# Designing a nanobody against a GNAT family toxin

A cysteine sits almost at the tip of the target chain, where a helix gives way to a short tail. The chain comes from the GNAT family toxin component of a Bordetella holmesii toxin-antitoxin system, and may represent just one domain of it.

Target sequence: MSTTQTWRIRALSASDLDTHLTALADVLQACVAGGASVNFLLPYSLQSATAFWRDKVRPGLQDGGVYLLAAWRGDTLEGTVQLDLDTPPNQPHRAEIRKLLVHPRARRQGLARALMLEVMVTCSP

The binder is a nanobody (VHH) of 115 residues.

Starting sequence: QVQLVESGGGLVQAGGSLRLSCAASGFTSSKGYMAWYRQAPGKEREWVAAIYGSGGNTKYADSVKGRFTISRDNAKNTVYLQMNSLKPEDTAVYYCYVLYSGDYWGQGTQVTVSA

Modelled complex:
């Protein structure tokens, strides 16, 4: 049996986002700095990353238009994925998923696959 | 605390109709994913219908397409399942499901379709 990295994955409410805001900002900033396709200009500050979560994502958590999963290894937040719950049914399944983010320190360890599987279990009607 | 309360189940003859309701409380939402699932005795819970966003986006299982209609009333935070042309194989406990910062299940309402 090989050793497998284990993440705890759960959904975040708006209040959960507030609690984890700094860690979420760290993940986004690290992904942007590493060249992730997220349409942000470099250098991308922690202030800008914090504002993105607070101003763009949080409202969708509150009104139900966004479903946000986060992944922890121990106490360390290492990845996120968002599902757009306001997308028309005729959108491609991939178009319902936004901001699949894996912190560079957790890349190539199966986290992206784990997040995608959780999304598919949750939102596969 | 999110709570889901189903109602509208009962006994009906084949070919008949029922309308299920699921009232959600503990949050106010104009969007989000709401769905109906069902579970017949001795079987796995199966997906029936879903509604996305503010109410214009719906999907149905093949076994119910054309017979069932899902809708929502955002002002009442309620989702409905209109079930027409009911068949004995539609007999099951019907569960409401909501995806909102977590996944929540109702307690279920029994639908029994007699031949």
């Amino acid at each position: 049996m090989s050793t497998t990295q284990t993440w705890r994955i759960r959904a975040l409410s708006a209040s959960d986002l507030d609690t984890h805001l700094t860690a979420l900002a760290d993940v986004l900033q690290a992904c942007v700095a590493g060249g992730a396709s997220v349409n942000f200009l470099l250098p991308y500050s922690l202030q800008s990353a914090t504002a993105f979560w607070r101003d763009k994502v949080r409202p969708g958590l509150q009104d139900g238009g966004v479903y946000l999963l986060a992944a922890w290894r121990g106490d360390t937040l290492e990845g996120t994925v968002q599902l757009d719950l306001d997308t028309p049914p005729n959108q491609p399944h991939r178009a319902e998923i936004r901001k699949l983010l894996v912190h560079p320190r957790a890349r190539r360890q199966g986290l992206a696959r784990a997040l995608m599987l959780e999304v598919m279990v949750t939102c596969s009607p | 605390q999110v709570q889901l309360v189903e109602s509208g189940g009962g006994l009906v003859q084949a070919g008949g109709s029922l309308r299920l309701s699921c009232a959600a409380s503990g949050f106010t939402s104009s969007k989000g994913y709401m769905a109906w699932y069902r579970q017949a005795p001795g079987k796995e819970r199966e997906w029936v219908a879903a509604i996305y966003g503010s109410g214009g986006n719906t999907k149905y299982a093949d076994s119910v397409k054309g017979r069932f209609t899902i809708s929502r009333d955002n002002a009442k935070n309620t989702v409905y399942l209109q079930m027409n042309s009911l068949k004995p194989e539609d007999t099951a406990v019907y569960y409401c499901y909501v995806l909102y910062s977590g996944d929540y299940w109702g307690q279920g309402t029994q639908v029994t379709v007699s031949a």

All structures and binding effects described here come from computation, and none has been measured in a laboratory. Numbering runs sequentially along each chain and follows no antibody scheme. Each candidate is made from the template, the best design so far, and compared with it. Substitutions are always in the binder.

## 1. p.Lys31His

Binder Lys31 lies in CDR1, and its contacts are unknown because the starting design cannot be placed reliably on the target. What does histidine do here?

Predicted binding is reduced, and the template stays. The candidate cannot be placed reliably either, so no contact explains the difference.

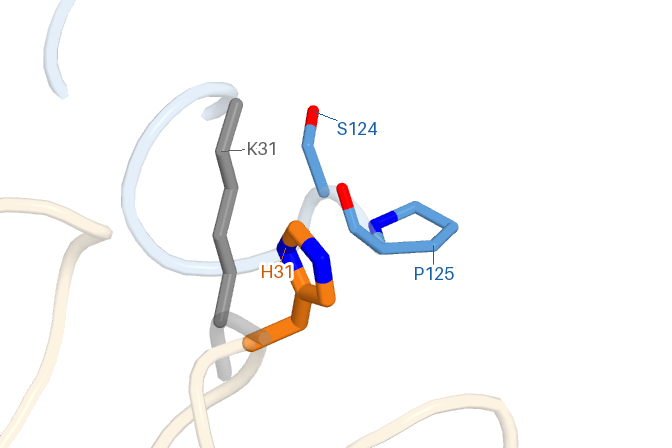
The p.Lys31His substitution is shown with target Ser124 and Pro125, with the old side chain gray, the new one orange and target residues blue. Here and below, any dashes link polar atoms that lie close in one sampled model; the description keeps to bonds found in a majority of the models.

## 2. p.Ser101Gly

Binder Ser101, in CDR3, likewise has no known partners. What happens when its side chain is removed?

Predicted affinity rises, and this candidate becomes the template. The binder now has a defined position, with Gly101 grazing target Ala11, Leu12 and Ser13. Glycine's small size and backbone freedom may let CDR3 settle against this surface.

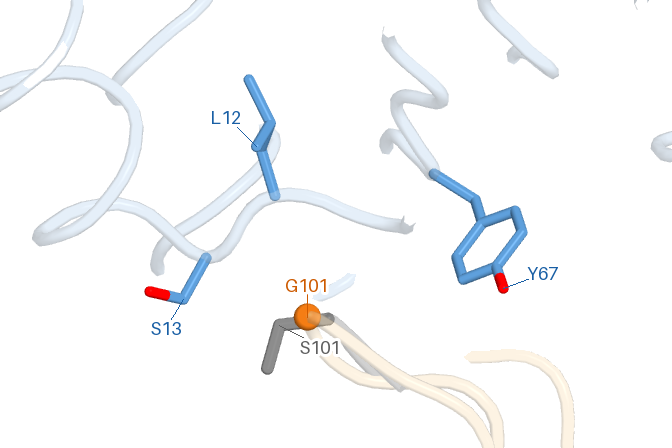
The p.Ser101Gly substitution is shown with target Leu12, Ser13 and Tyr67.

## 3. p.Gly32Val + p.Asp103Val

In CDR1, Gly32 forms a backbone-to-backbone hydrogen bond with target Gly64, while Asp103 in CDR3 brushes target Tyr67. How do valines fare at both positions?

Predicted binding is improved, and both are carried forward. Val32 only skims target Asp63 and Gly64, and Val103 still brushes Tyr67. Binder Ser29 gains packing on target Asp63, while binder Lys31 loses its backbone bond to Asp63 and its packing on target Gly65. This exchange does not clearly explain the gain, and neither valine can be credited alone.

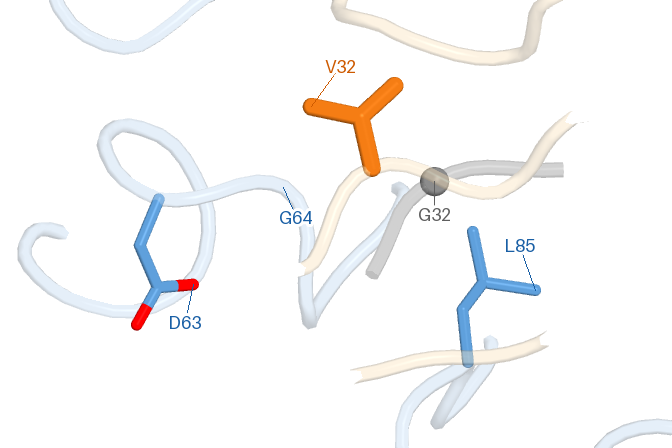
The p.Gly32Val substitution is shown with target Asp63, Gly64 and Leu85.

## 4. p.Gly55Arg + p.Tyr100Arg

Gly55 in CDR2 has no lasting contact. Tyr100 in CDR3 hydrogen-bonds to the backbone of target Gln62, at a helix end, and lies against Gln62 and Gly64. What do two arginines bring?

Predicted affinity falls sharply, so the template is kept. The binder no longer has a dependable position. A flexible, charged chain may be a poor replacement for the flat ring at 100, though Arg55 could also contribute.

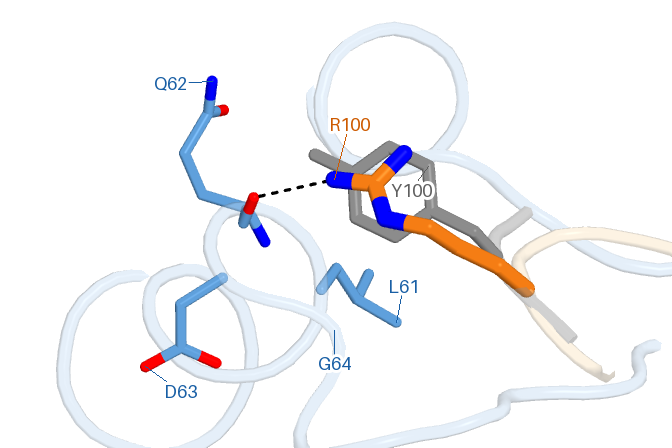
The p.Tyr100Arg substitution is shown with target Leu61, Gln62, Asp63 and Gly64.

## 5. p.Ser54Asn + p.Tyr100Thr

Ser54 in CDR2 hydrogen-bonds to target Asp86 through both backbone and side chain, and binder Tyr100 holds target Gln62 and Gly64. Can other polar residues fill these roles?

The pair is strongly disfavored by the calculation and is dropped. Its placement is uncertain. Threonine probably lacks tyrosine's reach, and asparagine may disturb the bonding to Asp86, but the two effects cannot be separated.

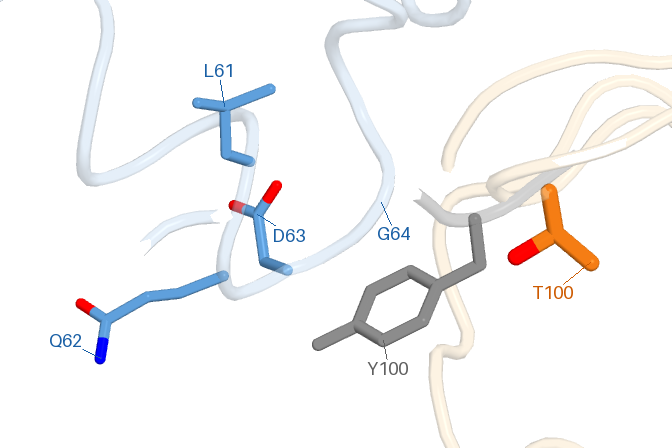
The p.Tyr100Thr substitution is shown with target Leu61, Gln62, Asp63 and Gly64.

## 6. p.Tyr100Trp

Binder Tyr100 both hydrogen-bonds and packs at the target's Gln62 helix end. What about a larger aromatic ring?

Predicted binding is greatly reduced, and tyrosine stays. Trp100 keeps a hydrogen bond to the Gln62 backbone but no longer packs on target Gln62 or Gly64, and binder Tyr97 loses target Pro125. Together with the arginine and threonine candidates, this suggests that the spot needs tyrosine's particular shape as well as a hydrogen-bond donor.

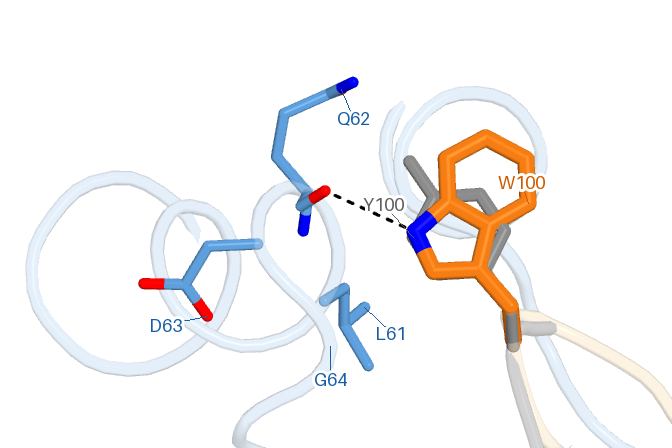
The p.Tyr100Trp substitution is shown with target Leu61, Gln62, Asp63 and Gly64.

## 7. p.Gly55Leu + p.Lys59Tyr

Both positions are in CDR2, where Gly55 has no steady partner and Lys59 rests on target Pro92. How does the interface respond to more nonpolar surface?

Predicted affinity increases, making this the new template. The binder shifts, with Leu55 packing on target Pro89 and Tyr59 on target His93 and Pro125. Elsewhere, binder Lys31, Tyr33 and Trp47 gain packing on target Gly65, Cys123 and Pro125, respectively. Binder Tyr37 and Tyr97 leave Pro125, and binder Leu99 leaves target Leu85.

Proline rings make good partners for aliphatic and aromatic side chains, which may explain the result, but the credit belongs to the pair.

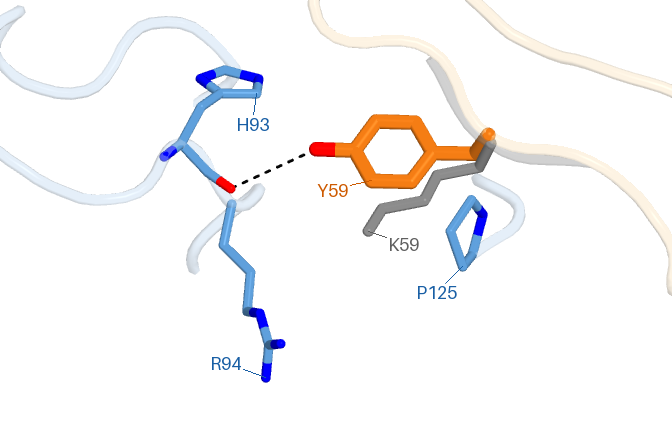
The p.Lys59Tyr substitution is shown with target His93, Arg94 and Pro125.

## 8. p.Lys31Asn + p.Leu99Val

Binder Lys31 now forms salt bridges with target Asp63 and Asp86, packing against both and against Gly65. Leu99 in CDR3 rests on target Tyr67 and Thr122. What follows from shortening both side chains?

Predicted affinity drops steeply, and neither substitution is kept. No reliable binding arrangement emerges. Asparagine cannot form salt bridges and valine has less reach than leucine, so either could be responsible.

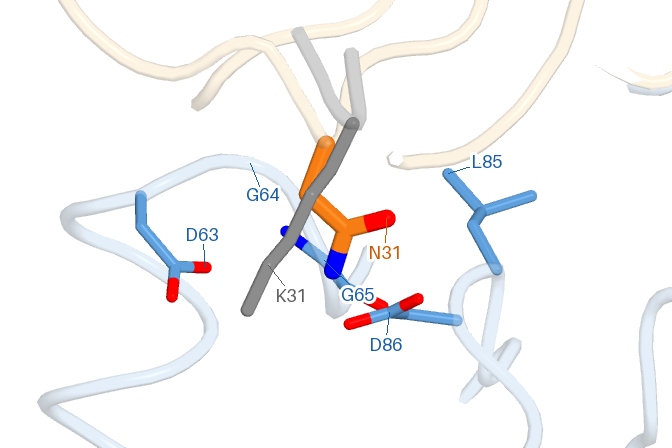
The p.Lys31Asn substitution is shown with target Asp63, Gly65 and Asp86.

## 9. p.Lys31Asn

Here binder Leu99 is left in place, and only the lysine between target Asp63 and Asp86 changes. What does asparagine do alone?

Predicted binding is again greatly reduced, leaving the template as it is. The binder's position is undefined, so this substitution suffices for a large loss. The two acidic groups probably need a long, positively charged partner, which neither asparagine nor the mostly neutral histidine supplies.

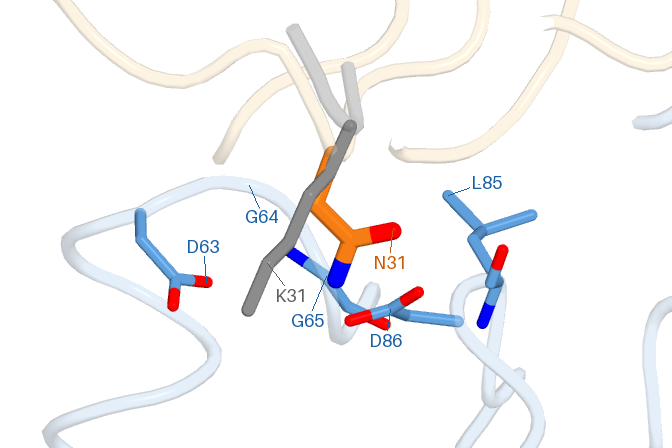
The single substitution p.Lys31Asn is shown with target Asp63, Gly65, Leu85 and Asp86.

## 10. p.Asn57Met + p.Tyr59Trp

Asn57 in CDR2 has no persistent contact, and binder Tyr59 lies against target His93 and Pro125. How do bulkier, more hydrophobic residues compare?

The calculation strongly disfavors them, and both are set aside. The candidate cannot be positioned with confidence. Tryptophan may be too large for the space tyrosine occupies, although methionine may share the blame.

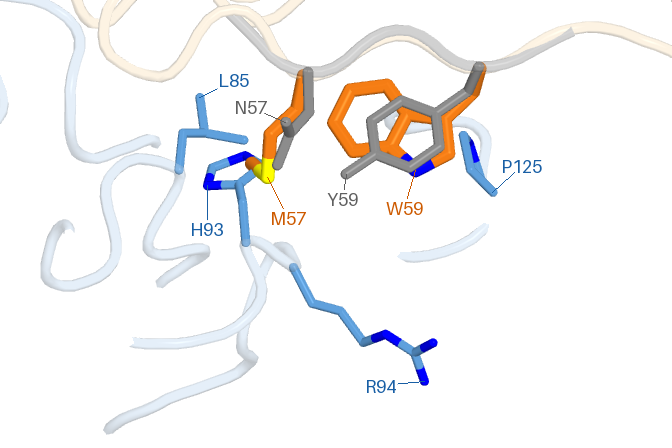
The p.Asn57Met + p.Tyr59Trp substitutions are shown with target Leu85, His93, Arg94 and Pro125.

## 11. p.Gly53Tyr

Gly53 in CDR2 makes only glancing contact with target Leu85 and Asp86. What happens when an aromatic side chain is added?

Predicted affinity decreases markedly, so glycine remains. The model finds no dependable placement. The binder backbone probably runs too close to this target loop to admit a ring, or needs a bend that glycine adopts easily.

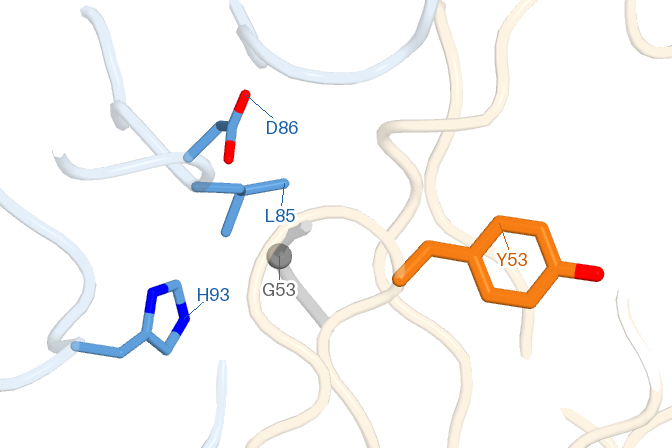
The p.Gly53Tyr substitution is shown with target Leu85, Asp86 and His93.

## 12. p.Tyr33Leu

Tyr33 in CDR1 packs against target Leu85, Cys123 and Ser124, and hydrogen-bonds to the Ser124 backbone. Can a purely hydrophobic residue do the job?

Predicted binding is much reduced, and the template stands. Leu33 retains only Leu85, and binder Leu55 loses target Pro89. Tyrosine's length probably lets it span from the Leu85 loop to the target's tail, a gap leucine cannot cover.

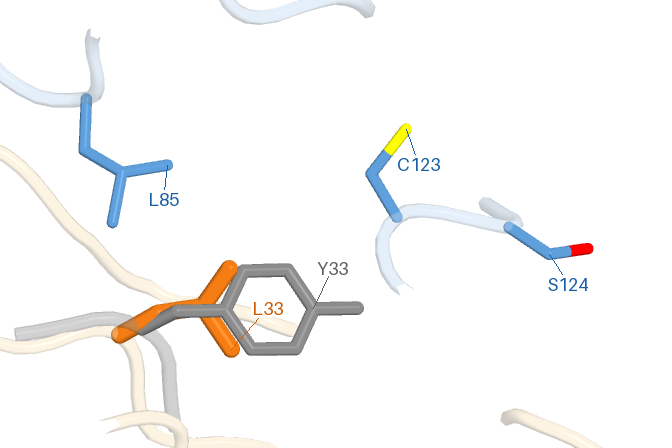
The p.Tyr33Leu substitution is shown with target Leu85, Cys123 and Ser124.

## 13. p.Ser29Thr + p.Leu55Phe + p.Asn57Ser

Ser29 in CDR1 packs on target Asp63 and hydrogen-bonds to its backbone. In CDR2, Leu55 touches target Pro89 and Asn57 has no steady partner. What is their combined effect?

Predicted affinity rises, and all three substitutions enter the template. None of the new residues holds a lasting target contact, although binder Val32 now packs on target Gly64. The contacts offer little explanation, and an indirect effect on loop shape is only a possibility.

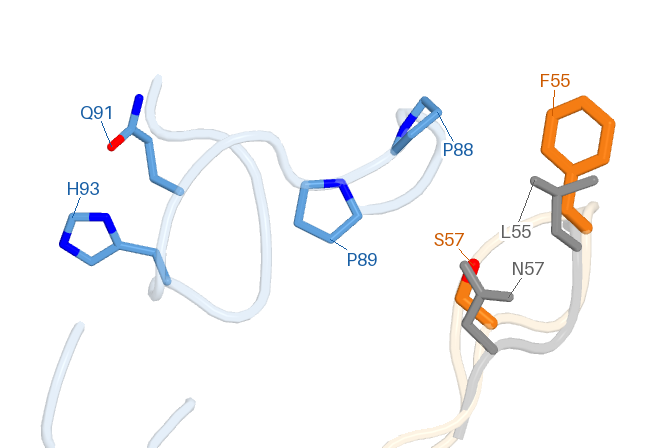
The p.Leu55Phe + p.Asn57Ser substitutions are shown with target Pro88, Pro89, Gln91 and His93.

## 14. p.Tyr33Leu + p.Gly56Ser + p.Tyr59Lys

In this template, binder Tyr33 packs on target Leu85 and Cys123, and binder Tyr59 on target Arg94. Gly56 in CDR2 has no regular contact. How does the binder fare with all three replaced?

Predicted binding is reduced, and the candidate is discarded. Leu33 again keeps only Leu85, Lys59 merely brushes target His93, and Ser56 finds no partner. Binder Phe55 gains target Pro88, while binder Tyr100 stops packing on target Gln62. Lost aromatic packing is a plausible cause, but the shares of the three substitutions are unknown.

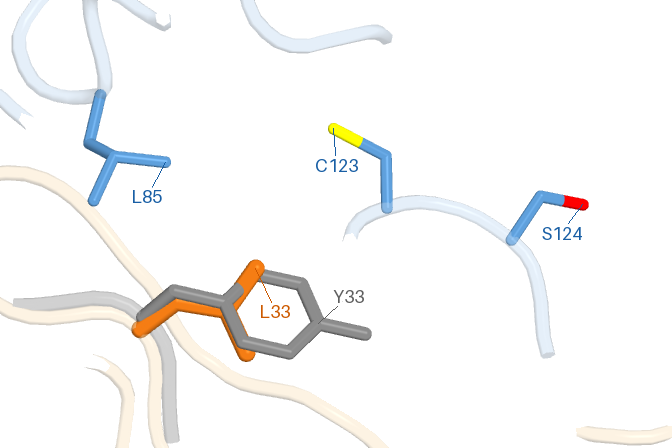
The p.Tyr33Leu substitution is shown with target Leu85, Cys123 and Ser124.

## 15. p.Leu99Ile

Binder Leu99 nestles against target Tyr67, Thr122 and Cys123. Does an isomer behave any differently?

Predicted affinity falls, so leucine is retained. Ile99 has the same partners, and binder Phe55 even gains target Pro88, so the contacts do not explain the loss. Branching next to the backbone, shared by the valine tried earlier, may suit this position less well.

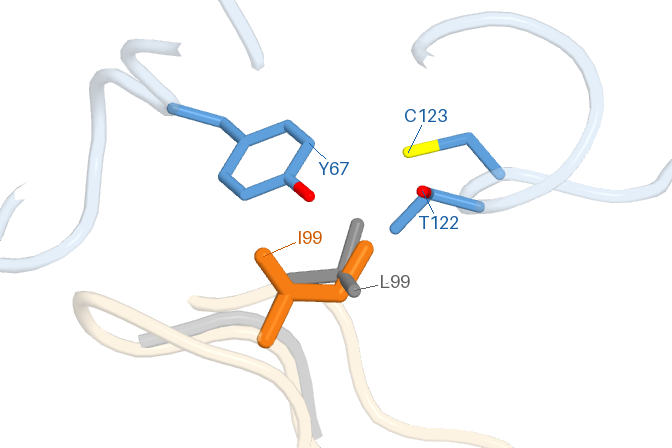
The p.Leu99Ile substitution is shown with target Tyr67, Thr122 and Cys123.

## 16. p.Lys31Gln + p.Tyr52Phe

Binder Lys31 bridges target Asp63 and Asp86, and Tyr52 in CDR2 lies against target Leu85, Arg94 and Ala95. What comes of removing a charge and a hydroxyl?

Predicted affinity decreases sharply, and the template is unchanged. The binder's placement becomes unreliable. Glutamine is longer than asparagine but equally neutral, so the result fits a need for charge at 31. The effect of Phe52 alone remains unknown.

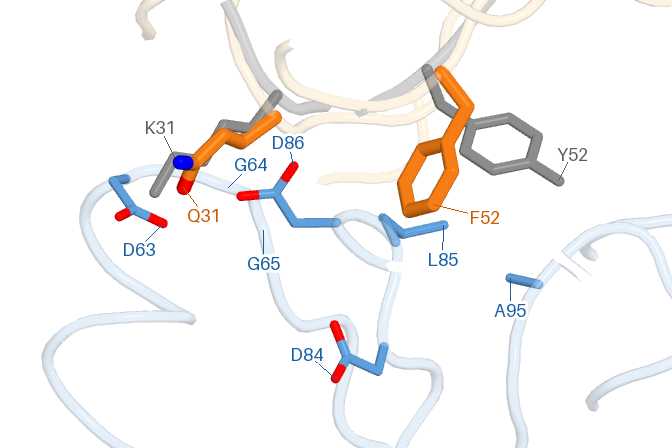
The p.Lys31Gln + p.Tyr52Phe substitutions are shown with target Asp63, Leu85, Asp86 and Ala95.

## 17. p.Val32Gly + p.Gly101Ser

Binder Val32 packs on target Gly64, and binder Gly101 skims target Ala11, Leu12, Ser13 and Tyr67. What happens when both return to their starting identities?

The pair is heavily disfavored by the calculation and is not adopted. Gly32 makes backbone-to-backbone hydrogen bonds with target Gly64 and Leu85, and Ser101 adds a light touch on target Leu61. Binder Lys31 and Tyr37 gain packing on target Gly64 and Pro125, respectively, and binder Tyr52 bonds to the target Asp84 backbone.

However, binder Tyr33 loses target Leu85 and Cys123, and framework Trp47 loses target Pro125. The new contacts apparently cannot make up for that packing, though neither reversion is isolated here.

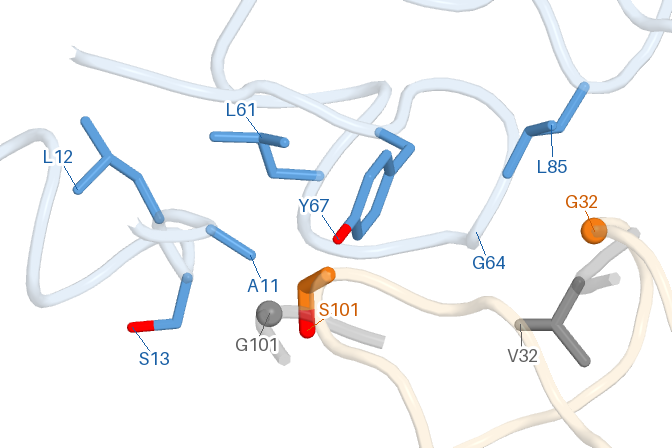
The p.Val32Gly + p.Gly101Ser substitutions are shown with target Leu12, Ser13, Gly64, Tyr67 and Leu85.

## 18. p.Tyr97Thr

Tyr97 in CDR3 hydrogen-bonds to the backbone of target Thr122. Can a shorter hydroxyl-bearing residue serve?

Predicted binding is reduced, and tyrosine is kept. Thr97 has no steady contact, and binder Leu99 loses target Cys123. The long ring probably delivers the hydroxyl to the helix end and helps keep the neighboring packing in place.

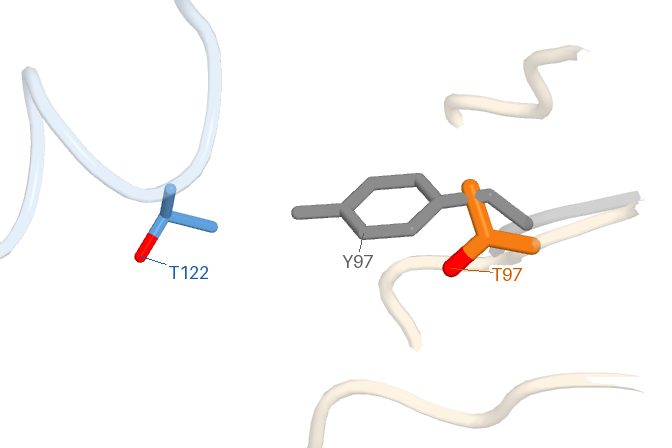
The p.Tyr97Thr substitution is shown with target Thr122.

## 19. p.Gly102Ser

Gly102 in CDR3 grazes the target strand residues Ala11 and Tyr67. What does a small polar side chain change?

Predicted affinity decreases, and the template stays. Ser102 makes the same light contacts, which leaves the loss unexplained. As at binder position 101, glycine may simply suit the bend of the loop.

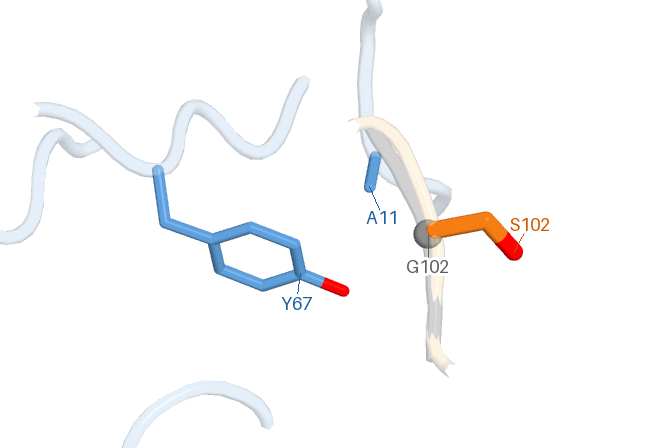
The p.Gly102Ser substitution is shown with target Ala11 and Tyr67.

## What this target wants from a binder

The best design is candidate 13, which differs from the start by p.Ser29Thr + p.Gly32Val + p.Gly55Phe + p.Asn57Ser + p.Lys59Tyr + p.Ser101Gly + p.Asp103Val. Its predicted binding is greatly improved, and its interface is modelled with confidence.

Final sequence: QVQLVESGGGLVQAGGSLRLSCAASGFTTSKVYMAWYRQAPGKEREWVAAIYGSFGSTYYADSVKGRFTISRDNAKNTVYLQMNSLKPEDTAVYYCYVLYGGVYWGQGTQVTVSA

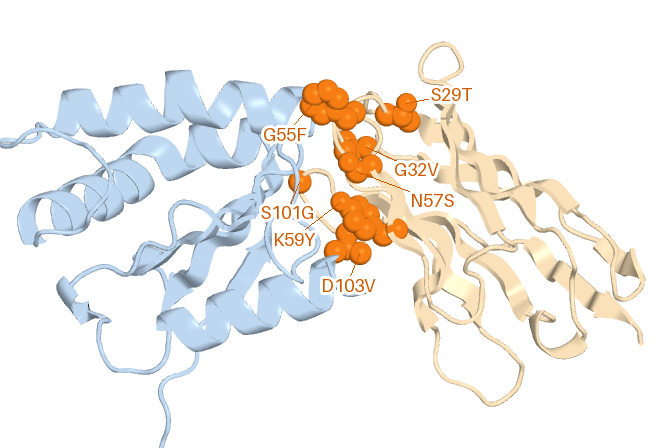
The final complex is shown with the target pale blue, the binder pale orange and the side chains that differ from the start as orange spheres.

The predictions favor a long, positive side chain at binder position 31, between target Asp63 and Asp86. Around it they favor tyrosines: binder Tyr100 at target Gln62 and Gly64, Tyr33 across target Leu85 and Cys123, and Tyr97 reaching the target Thr122 backbone. Leucine is preferred at binder position 99, against target Tyr67, Thr122 and Cys123.

Small residues are favored where the chains pass close together, with binder Gly53 bonding backbone to backbone with target Leu85, and glycines at binder positions 101 and 102. Binder Ser54 bonds to target Asp86, Val32 packs on target Gly64, Tyr52 and Tyr59 on target Arg94, and Trp47 on target Pro125, though none of these five is tested alone.

The calculations argue against neutralizing binder position 31, adding bulk at 53, shortening the tyrosines at 33 and 97, and assuming that a similar residue will do at 99 or 100.